A binder to this site on PriL, the large subunit of DNA primase from Thermoplasma acidophilum, had to reconcile two kinds of chemistry. The largely helical surface offered aliphatic and aromatic side chains for burial, but mixed them with aspartates and arginines, which are costly to strip of water unless they receive polar partners.

The target sequence was: MILPDRKQILDRELIRRIADTTISGSGHSDGLSEYASIRKAAFAFVESAVLGDQAYSPIENAELAFIVWILAALDENIITARTIIKARDTVEKQLRLVEHYEDLEEFGSRLGIEISVFGEQIGKDHLYRIGVADFATYASRVTGSKYRLSNQIVREGYVYVDEDVMAKVLREAFVSFMFDTLDQIRKEDAIETIKSVLDDLEKIRESYRKAHNVRMIAGKGDASMFPPCMKEIIKNLESGVNVSHMGRLALASFLHKAGYSEDEIVPYFRNAPDFDENITRYQIKHISGEISGTEYTPPKCETMRSNHLCYMDDDPLCHREWMKHPLTYYEVKRRNRKIR

The starting nanobody was: QLQLQESGPGLVKPSETLSLTCTVSGGSISSGGYYWGWIRQPPGKGLEWIGHIYHSGRTRYNPSLENRVTISVDTSKNQFSLKLSSVTAADTAVYYCARETYMGYFDPRGQGTLVTVSS

Predicted starting complex, target first:
């Protein structure tokens, strides 16, 4: 289980030793093979995140520490975001598997959040309590009416929640912890500290480019081939229903990868309550790489589900075991149309 | 509900310092995980990123402006500010403050305020 330790993460000399460790001969030495294993696992985790591998990848504190320094040295917003989201999702799964309540309370304490597993049962499965201020801060980042403070049991400055709400709140606090900790590392210091592995950093950048350099050919009027998740986002935007930042990013990056031009994408957002054409065009240029230099890809289905953006219902293609990406859905629909 | 509002003078003389403040309500700057940014749009031109600040005070600026830009944060007032020194007519623009997500998007943003640089 991850138990975040900012002092360990920021221990530059420990990170340097992990980076500089060499395995000669048999590939084993007293304790030094542990550092090589930590480094390898950290790089594998980051690469897994940029490739969108959905497999659960348990990591420990030392690997997390080295991951943070990899991210600081890379200084690539999209790689950082994908890696932190994967770490967030790993932490959420760990929180649902906690056997000892002391470990949960320690986890909260390291994030600066008071949380208790509490013996008084209030409502069905409401075994956890969180301070109201902490709940208000982090629950606001989770999409859905279930996570609104007005829908919670509140007593004497505490919010009483089930396992799902507890895990979602703590995972968002973990994201803040990761960004706060990353912020304390200068890029130049990270590069100097892990300079012995800079070639492995470039392999990460290459893996991202290869995985996300997918060319799609779009025909106008192909909206009937869009996955249900994108159709629901479009429906909500057309209705003036508020769509989360992640939902808007998902749609814009999907349309871009589907071959839609900026002029073709902008109209999808015109009915949004806060629509501004100039801001929208800037955001589209950003996701296309025109401004950022890096193209954005829509989230995989697992990430769409964890952000409450999946609307697969009874769609037979979405229920295929191998269906893991909105773009794959679109490709399959287009290919089947071409075969006919 | 998180809201951002720009304030400051709408007219600045050439060579002086443009100064704007963004007041954040409905959420806390100090909660981490987001950047707080300034963007602008000159008349007839596209949007230009000016820079951002983290609640720790750490900043990042557009290289073309970095010698003239200072962004600061006051977490106790839940505000962050922009100063742009030695302004010229080229600095006339609508200025927006915004929450910048870790993906580089601005959500939410303020309504914008026009600043004119004129003698």
């Amino acid at each position: 289980m991850i138990l975040p330790d900012r002092k360990q993460i920021l221990d530059r000399e420990l990170i340097r030793r992990i980076a500089d460790t060499t395995i000669s001969g048999s590939g084993h030495s007293d304790g030094l093979s542990e550092y090589a294993s930590i480094r390898k696992a950290a790089f594998a985790f980051v690469e897994s995140a940029v490739l969108g591998d959905q497999a659960y990848s348990p990591i420990e504190n030392a690997e997390l520490a080295f991951i943070v320094w990899i991210l600081a040295a890379l200084d690539e917003n999209i790689i950082t975001a994908r890696t932190i989201i994967k770490a967030r999702d790993t932490v959420e799964k760990q929180l649902r598997l906690v056997e000892h309540y002391e470990d949960l309370e320690e986890f909260g304490s390291r994030l600066g959040i008071e949380i208790s597993v509490f013996g008084e049962q209030i409502g069905k499965d409401h075994l956890y309590r969180i301070g109201v201020a902490d709940f208000a801060t982090y629950a606001s980042r989770v999409t859905g009416s279930k996570y609104r403070l007005s829908n919670q049991i509140v007593r004497e400055g505490y919010v009483y929640v089930d396992e799902d709400v507890m895990a979602k709140v703590l995972r968002e606090a973990f994201v803040s912890f990761m960004f706060d900790t990353l912020d304390q590392i200068r890029k130049e210091d990270a590069i100097e500290t892990i300079k012995s592995v800079l070639d492995d950093l470039e392999k990460i950048r290459e893996s991202y480019r290869k995985a996300h350099n997918v060319r799609m050919i779009a025909g106008k009027g192909d909206a009937s081939m869009f996955p249900p998740c994108m159709k629901e986002i479009i429906k909500n935007l057309e209705s003036g229903v508020n769509v989360s930042h992640m939902g808007r990013l998902a749609l814009a990056s999907f349309l871009h990868k589907a071959g839609y031009s900026e002029d073709e994408i902008v109209p999808y957002f015109r009915n949004a309550p806060d629509f501004d054409e100039n801001i929208t065009r800037y955001q589209i240029k950003h996701i296309s790489g025109e401004i950022s230099g890096t193209e954005y890809t829509p989230p995989k289905c697992e990430t769409m589900r964890s952000n409450h953006l999946c609307y697969m219902d009874d769609d037979p293609l979405c229920h295929r075991e191998w269906m893991k990406h909105p773009l794959t859905y679109y490709e399959v629909k287009r290919r089947n149309r071409k075969i006919r | 509900q998180l809201q951002l509002q720009e304030s400051g003078p709408g007219l600045v003389k050439p060579s002086e310092t443009l100064s704007l403040t963004c007041t954040v309500s409905g959420g806390s700057i100090s909660s981490g995980g987001y950047y707080w940014g300034w963007i602008r749009q000159p008349p007839g031109k596209g949007l230009e990123w000016i820079g951002h600040i983290y609640h720790s005070g750490r900043t990042r600026y557009n290289p073309s402006l970095e010698n003239r830009v200072t962004i600061s944060v006051d977490t106790s007032k839940n505000q962050f500010s922009l100063k742009l020194s030695s302004v010229t007519a080229a600095d006339t623009a609508v200025y927006y403050c915004a929450r910048e997500t870790y993906m580089g998007y601005f959500d939410p943003r303020g309504q914008g305020t026009l600043v004119t640089v004129s003698s």

All structures were predicted, and every judgement of binding was computed from them rather than measured. Residues were numbered sequentially along each chain, not by an antibody scheme. Each candidate was made from, and compared with, the best design so far, termed the reference.

The first candidate changed Y to H at position 35 in CDR1 and Y to W at position 105 in CDR3. Y35 had no stable contact, whereas Y105 lay against target H245, L249, Q283 and I287. Predicted affinity increased, and this became the reference. H35 also lacked a partner, but W105 met target R248, A252, F269 and I287 and hydrogen-bonded to Q283. The larger indole probably filled this helical surface better, although the mutations were not separated.

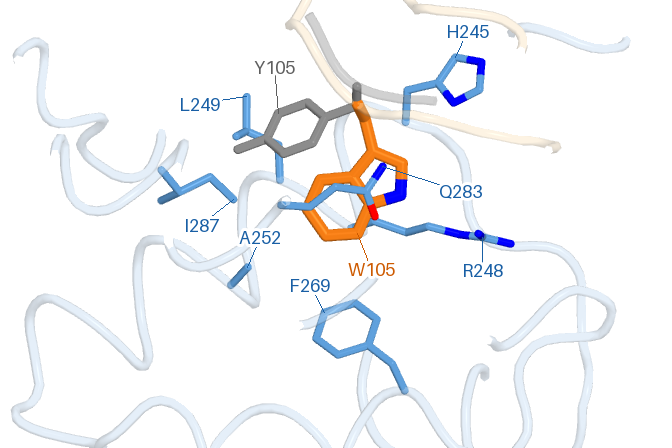
Y to W at position 105 among target H245, R248, L249, A252, F269, Q283 and I287, with the old side chain gray, the new one orange and target residues blue. In every panel, a dashed line is a polar contact in that particular model; the discussion ignores those that don't recur across predictions.

The second candidate combined H to Y at position 35 with M to L at position 103 and G to S at position 104 in CDR3. Of the old residues, only M103 engaged the target consistently, touching A81 and L249 and bonding through its backbone to Y296. The combination ranked worse. In a shifted pose, Y35 met target F179, L103 met I85 and S104 found no partner. Lost framework packing against target N278 and I279 may have contributed.

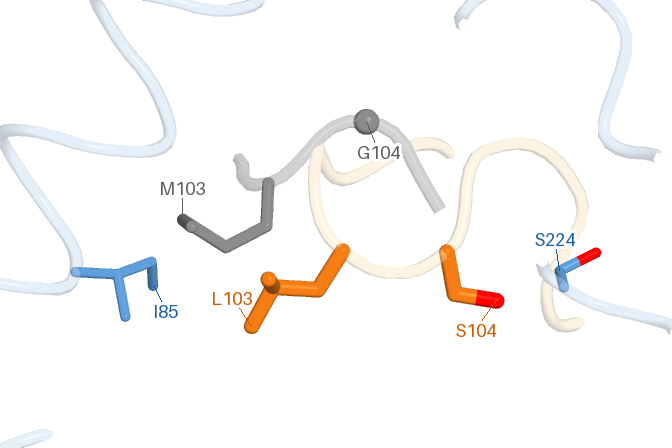
M to L at position 103 and G to S at position 104 near target I85 and S224, with the old binder superposed on the new pose.

Mutation of T to N at position 101 altered a CDR3 residue resting on target H245. The ranking hardly moved, and the reference stayed. The binder shifted, and N101 hydrogen-bonded to target T303, while framework Q41 exchanged target N278 for H245. These gains and losses plausibly cancelled.

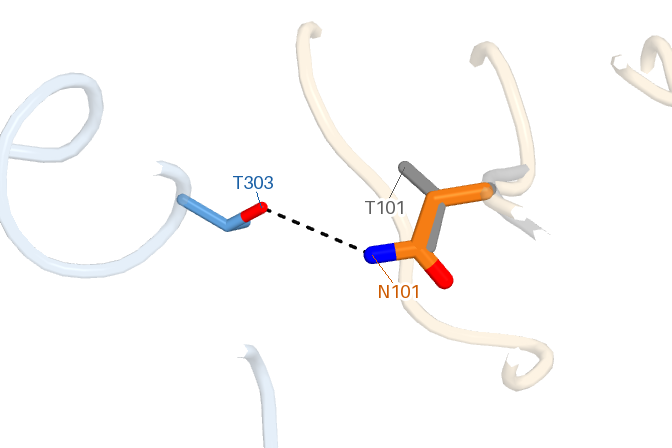
T to N at position 101 beside target T303, with the old binder superposed on the new pose.

In CDR2, H to A at position 55 replaced a side chain hydrogen-bonded to target D180. This candidate was a far poorer predicted binder and was discarded. No reliable pose emerged, so new contacts could not be assigned. Alanine has no polar group to offer a carboxylate, which suggested that the histidine had helped to anchor the loop.

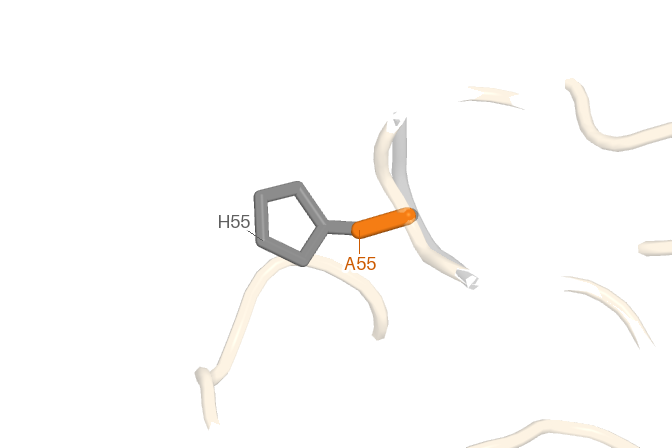
H to A at position 55, with the old binder superposed on the new pose and no target residue near enough to draw.

The next candidate paired H to Y at position 35 with P to K at position 108 in CDR3. H35 had no persistent contact, and P108 only grazed target D274. The calculation favored the pair, which joined W105 in the reference. Y35 brushed target F179, and K108 had no steady partner. Binder W105 gained packing on L249, while binder D107 lost both a salt bridge to R248 and its proximity to the like-charged D274. Replacing proline may have let the loop relax, but neither mutation could be credited alone.

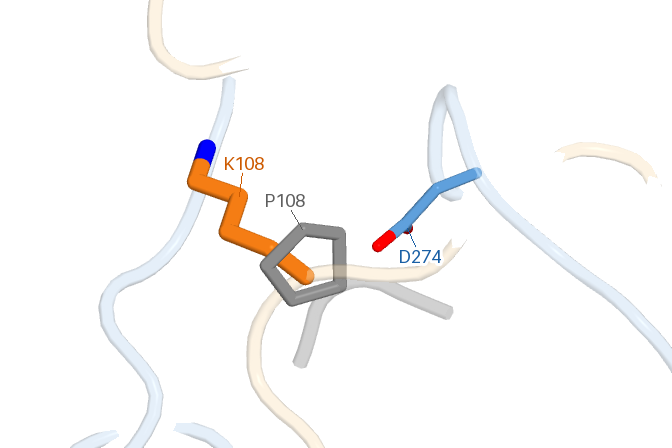
P to K at position 108 beside target D274.

Another candidate carried N to E at framework position 62, M to L at position 103 and K to S at position 108. N62 and K108 had no regular contacts, whereas M103 touched target I78, A81 and L249 and bonded to Y296. Predicted affinity was essentially unchanged, and none was retained. E62 and S108 remained unengaged. L103 preserved the methionine's contacts and added a backbone hydrogen bond to target H286, suggesting that either aliphatic residue could suit this patch.

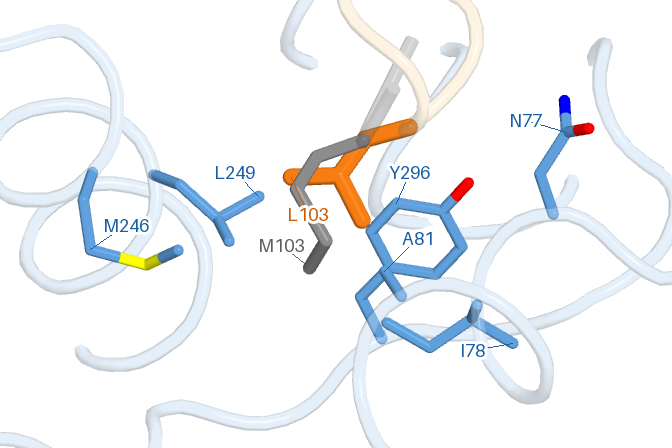
M to L at position 103 among target N77, I78, A81, M246, L249 and Y296.

Mutation of Y to Q at position 34 replaced a CDR1 ring lying against target R141. Predicted affinity decreased. Glutamine scarcely reached the arginine, and CDR2 lost some packing on target D180 and R186. A flat aromatic face probably supported the arginine better than a flexible amide could.

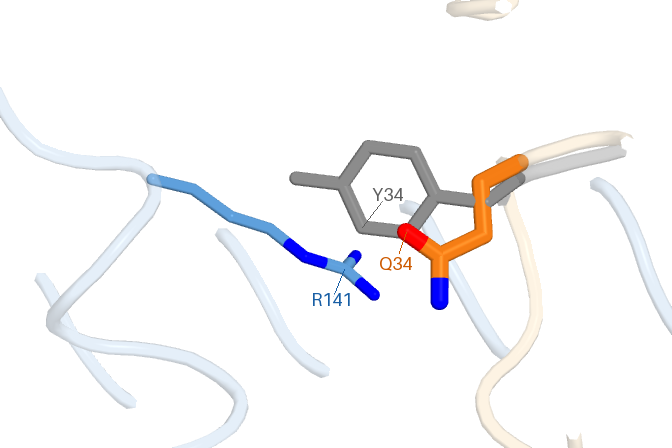
Y to Q at position 34 beside target R141.

The eighth candidate brought together N to E at position 62, G to S at position 104 and K to S at position 108. Among the old residues, only G104 reached the target, skimming H286. The calculation showed no preference, so the reference stood. S104 packed against H286, apparently to little benefit, while E62 and S108 made no lasting contact.

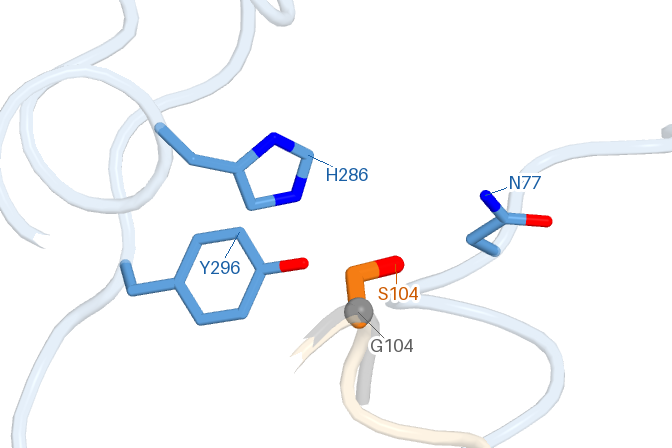
G to S at position 104 near target N77, H286 and Y296.

In CDR3, F to W at position 106 changed a residue that lay on target Y282 and Q283 and bonded to Q283 through its backbone. The candidate ranked better and became the reference. W106 lacked that hydrogen bond but extended its packing to target I279. Here the gain belonged to a single mutation, most likely through burial of a broader ring.

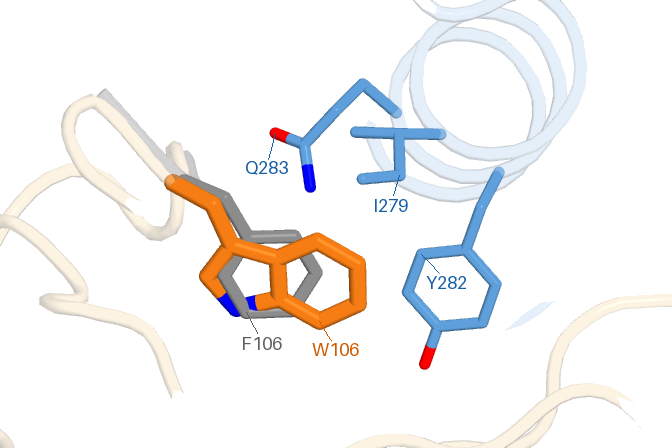
F to W at position 106 against target I279, Y282 and Q283.

The following candidate introduced N to K at position 62, W to F at position 106 and K to S at position 108. W106 had covered target I279, Y282 and Q283, while the others had no stable partners. It ranked level with the reference and was not adopted. K62 and S108 stayed free, and F106 kept the packing and recovered the backbone bond. A salt bridge gained between framework R109 and target D276 may have compensated for the smaller ring.

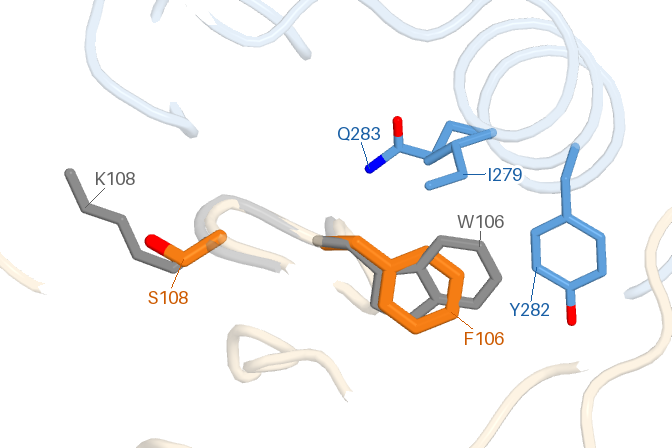
W to F at position 106 and K to S at position 108, with target I279, Y282 and Q283.

Next, G to S at position 104 was paired with K to S at position 108. The glycine had lightly touched target H286, and the lysine had no consistent contact. The calculation disfavored this pair. S104 packed on H286 and hydrogen-bonded to target N77, and S108 remained unengaged. However, binder M103 lost its backbone bond to Y296, and Y102 its packing on A81, so the new bond may have come at the expense of neighbouring CDR3 contacts.

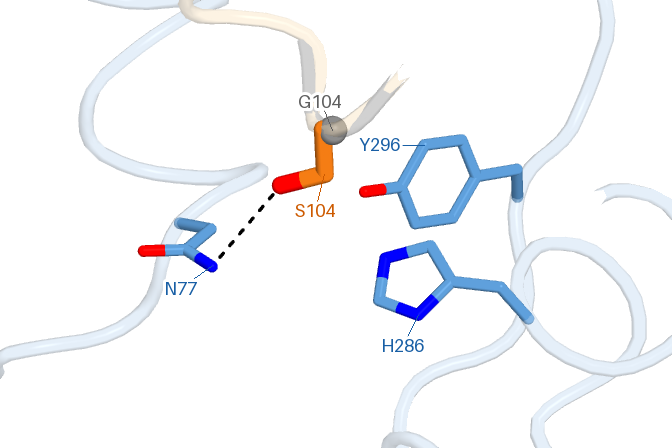
G to S at position 104 with target N77, H286 and Y296.

Mutation of W to Y at position 106 again altered the ring spanning target I279, Y282 and Q283. The result was a poorer predicted binder. Y106 kept Y282 and Q283 and formed the backbone bond, but both it and framework I39 lost contact with I279. Reduced cover of that isoleucine was a plausible cause.

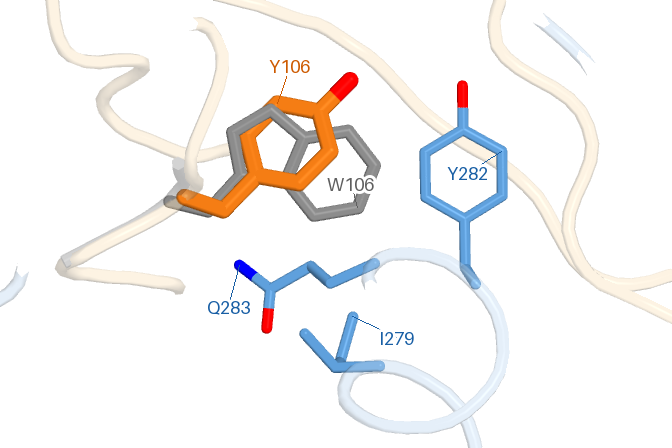
W to Y at position 106 against target I279, Y282 and Q283.

The mutation G to S at position 104 was also made alone, where glycine had grazed target H286. Predicted affinity held steady, and glycine was kept. S104 packed on H286, perhaps offsetting contacts lost by binder Y102 and W105. The serine by itself therefore did not account for the decline seen when it was paired with S108.

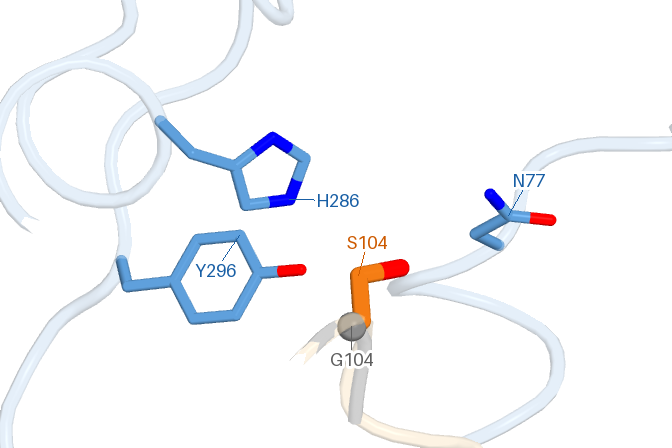
G to S at position 104 beside target N77, H286 and Y296.

A further candidate combined T to S at position 101, W to F at position 106 and K to S at position 108. T101 had rested on target H245 and W106 on I279, Y282 and Q283, while K108 had no fixed partner. It ranked worse. S101 and F106 preserved that packing, and S108 brushed target D274, so the local contacts offered little explanation. Elsewhere, binder Y34, I39 and L47 lost packing, which may have mattered more.

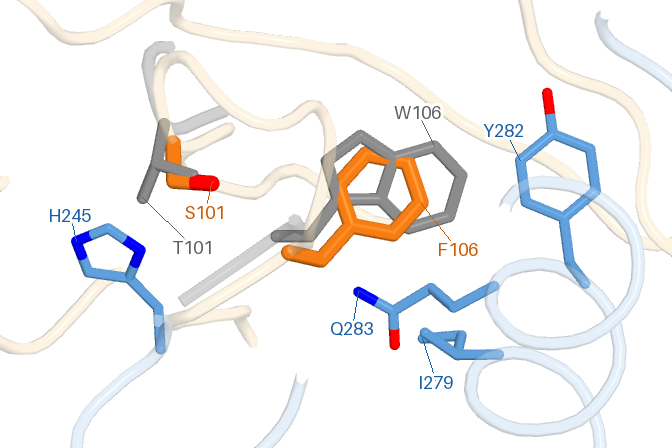
W to F at position 106 and T to S at position 101, with target H245, I279, Y282 and Q283.

The best design overall was thus the ninth candidate, which carried Y to W at position 105, F to W at position 106 and P to K at position 108. It ranked far better than the starting nanobody, and its interface was predicted with confidence.

Its sequence was: QLQLQESGPGLVKPSETLSLTCTVSGGSISSGGYYWGWIRQPPGKGLEWIGHIYHSGRTRYNPSLENRVTISVDTSKNQFSLKLSSVTAADTAVYYCARETYMGWWDKRGQGTLVTVSS

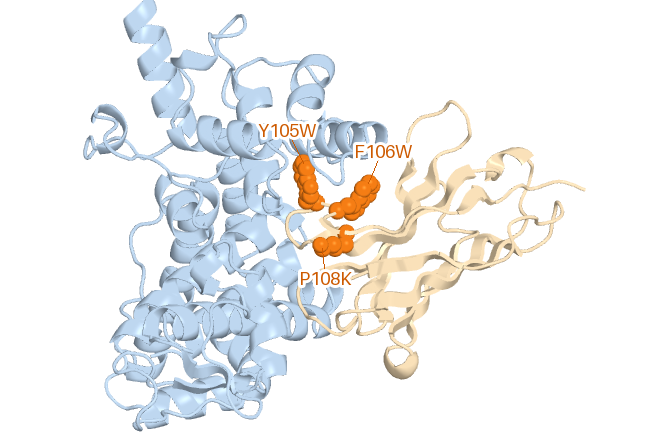
The final complex, with the target pale blue, the binder pale orange and side chains differing from the start as orange spheres.

Overall, the predictions favored a hydrophobic CDR3 supported by polar contacts from CDR2. They preferred designs with tryptophan at 105, against the target helix bearing R248, L249 and A252, and at 106, over I279, Y282 and Q283. Binder Y102 and an aliphatic residue at 103 covered the patch around target A81, while framework I39 and L47 helped enclose I279. The calculation also favored an aromatic ring at 34 against target R141 and, most sharply, histidine over alanine at 55 opposite D180. Binder Y54, S56, R58 and R60 supplied further partners for target aspartates, though they were never varied. Positions 62 and 108 carried no stable contact, and serine at 104 brought no advantage. The changes to avoid, on these predictions, were removing the polar side chain at 55, losing the ring at 34, placing tyrosine at 106, and combining CDR3 mutations in ways that loosened framework packing on target N278, I279 and Y282.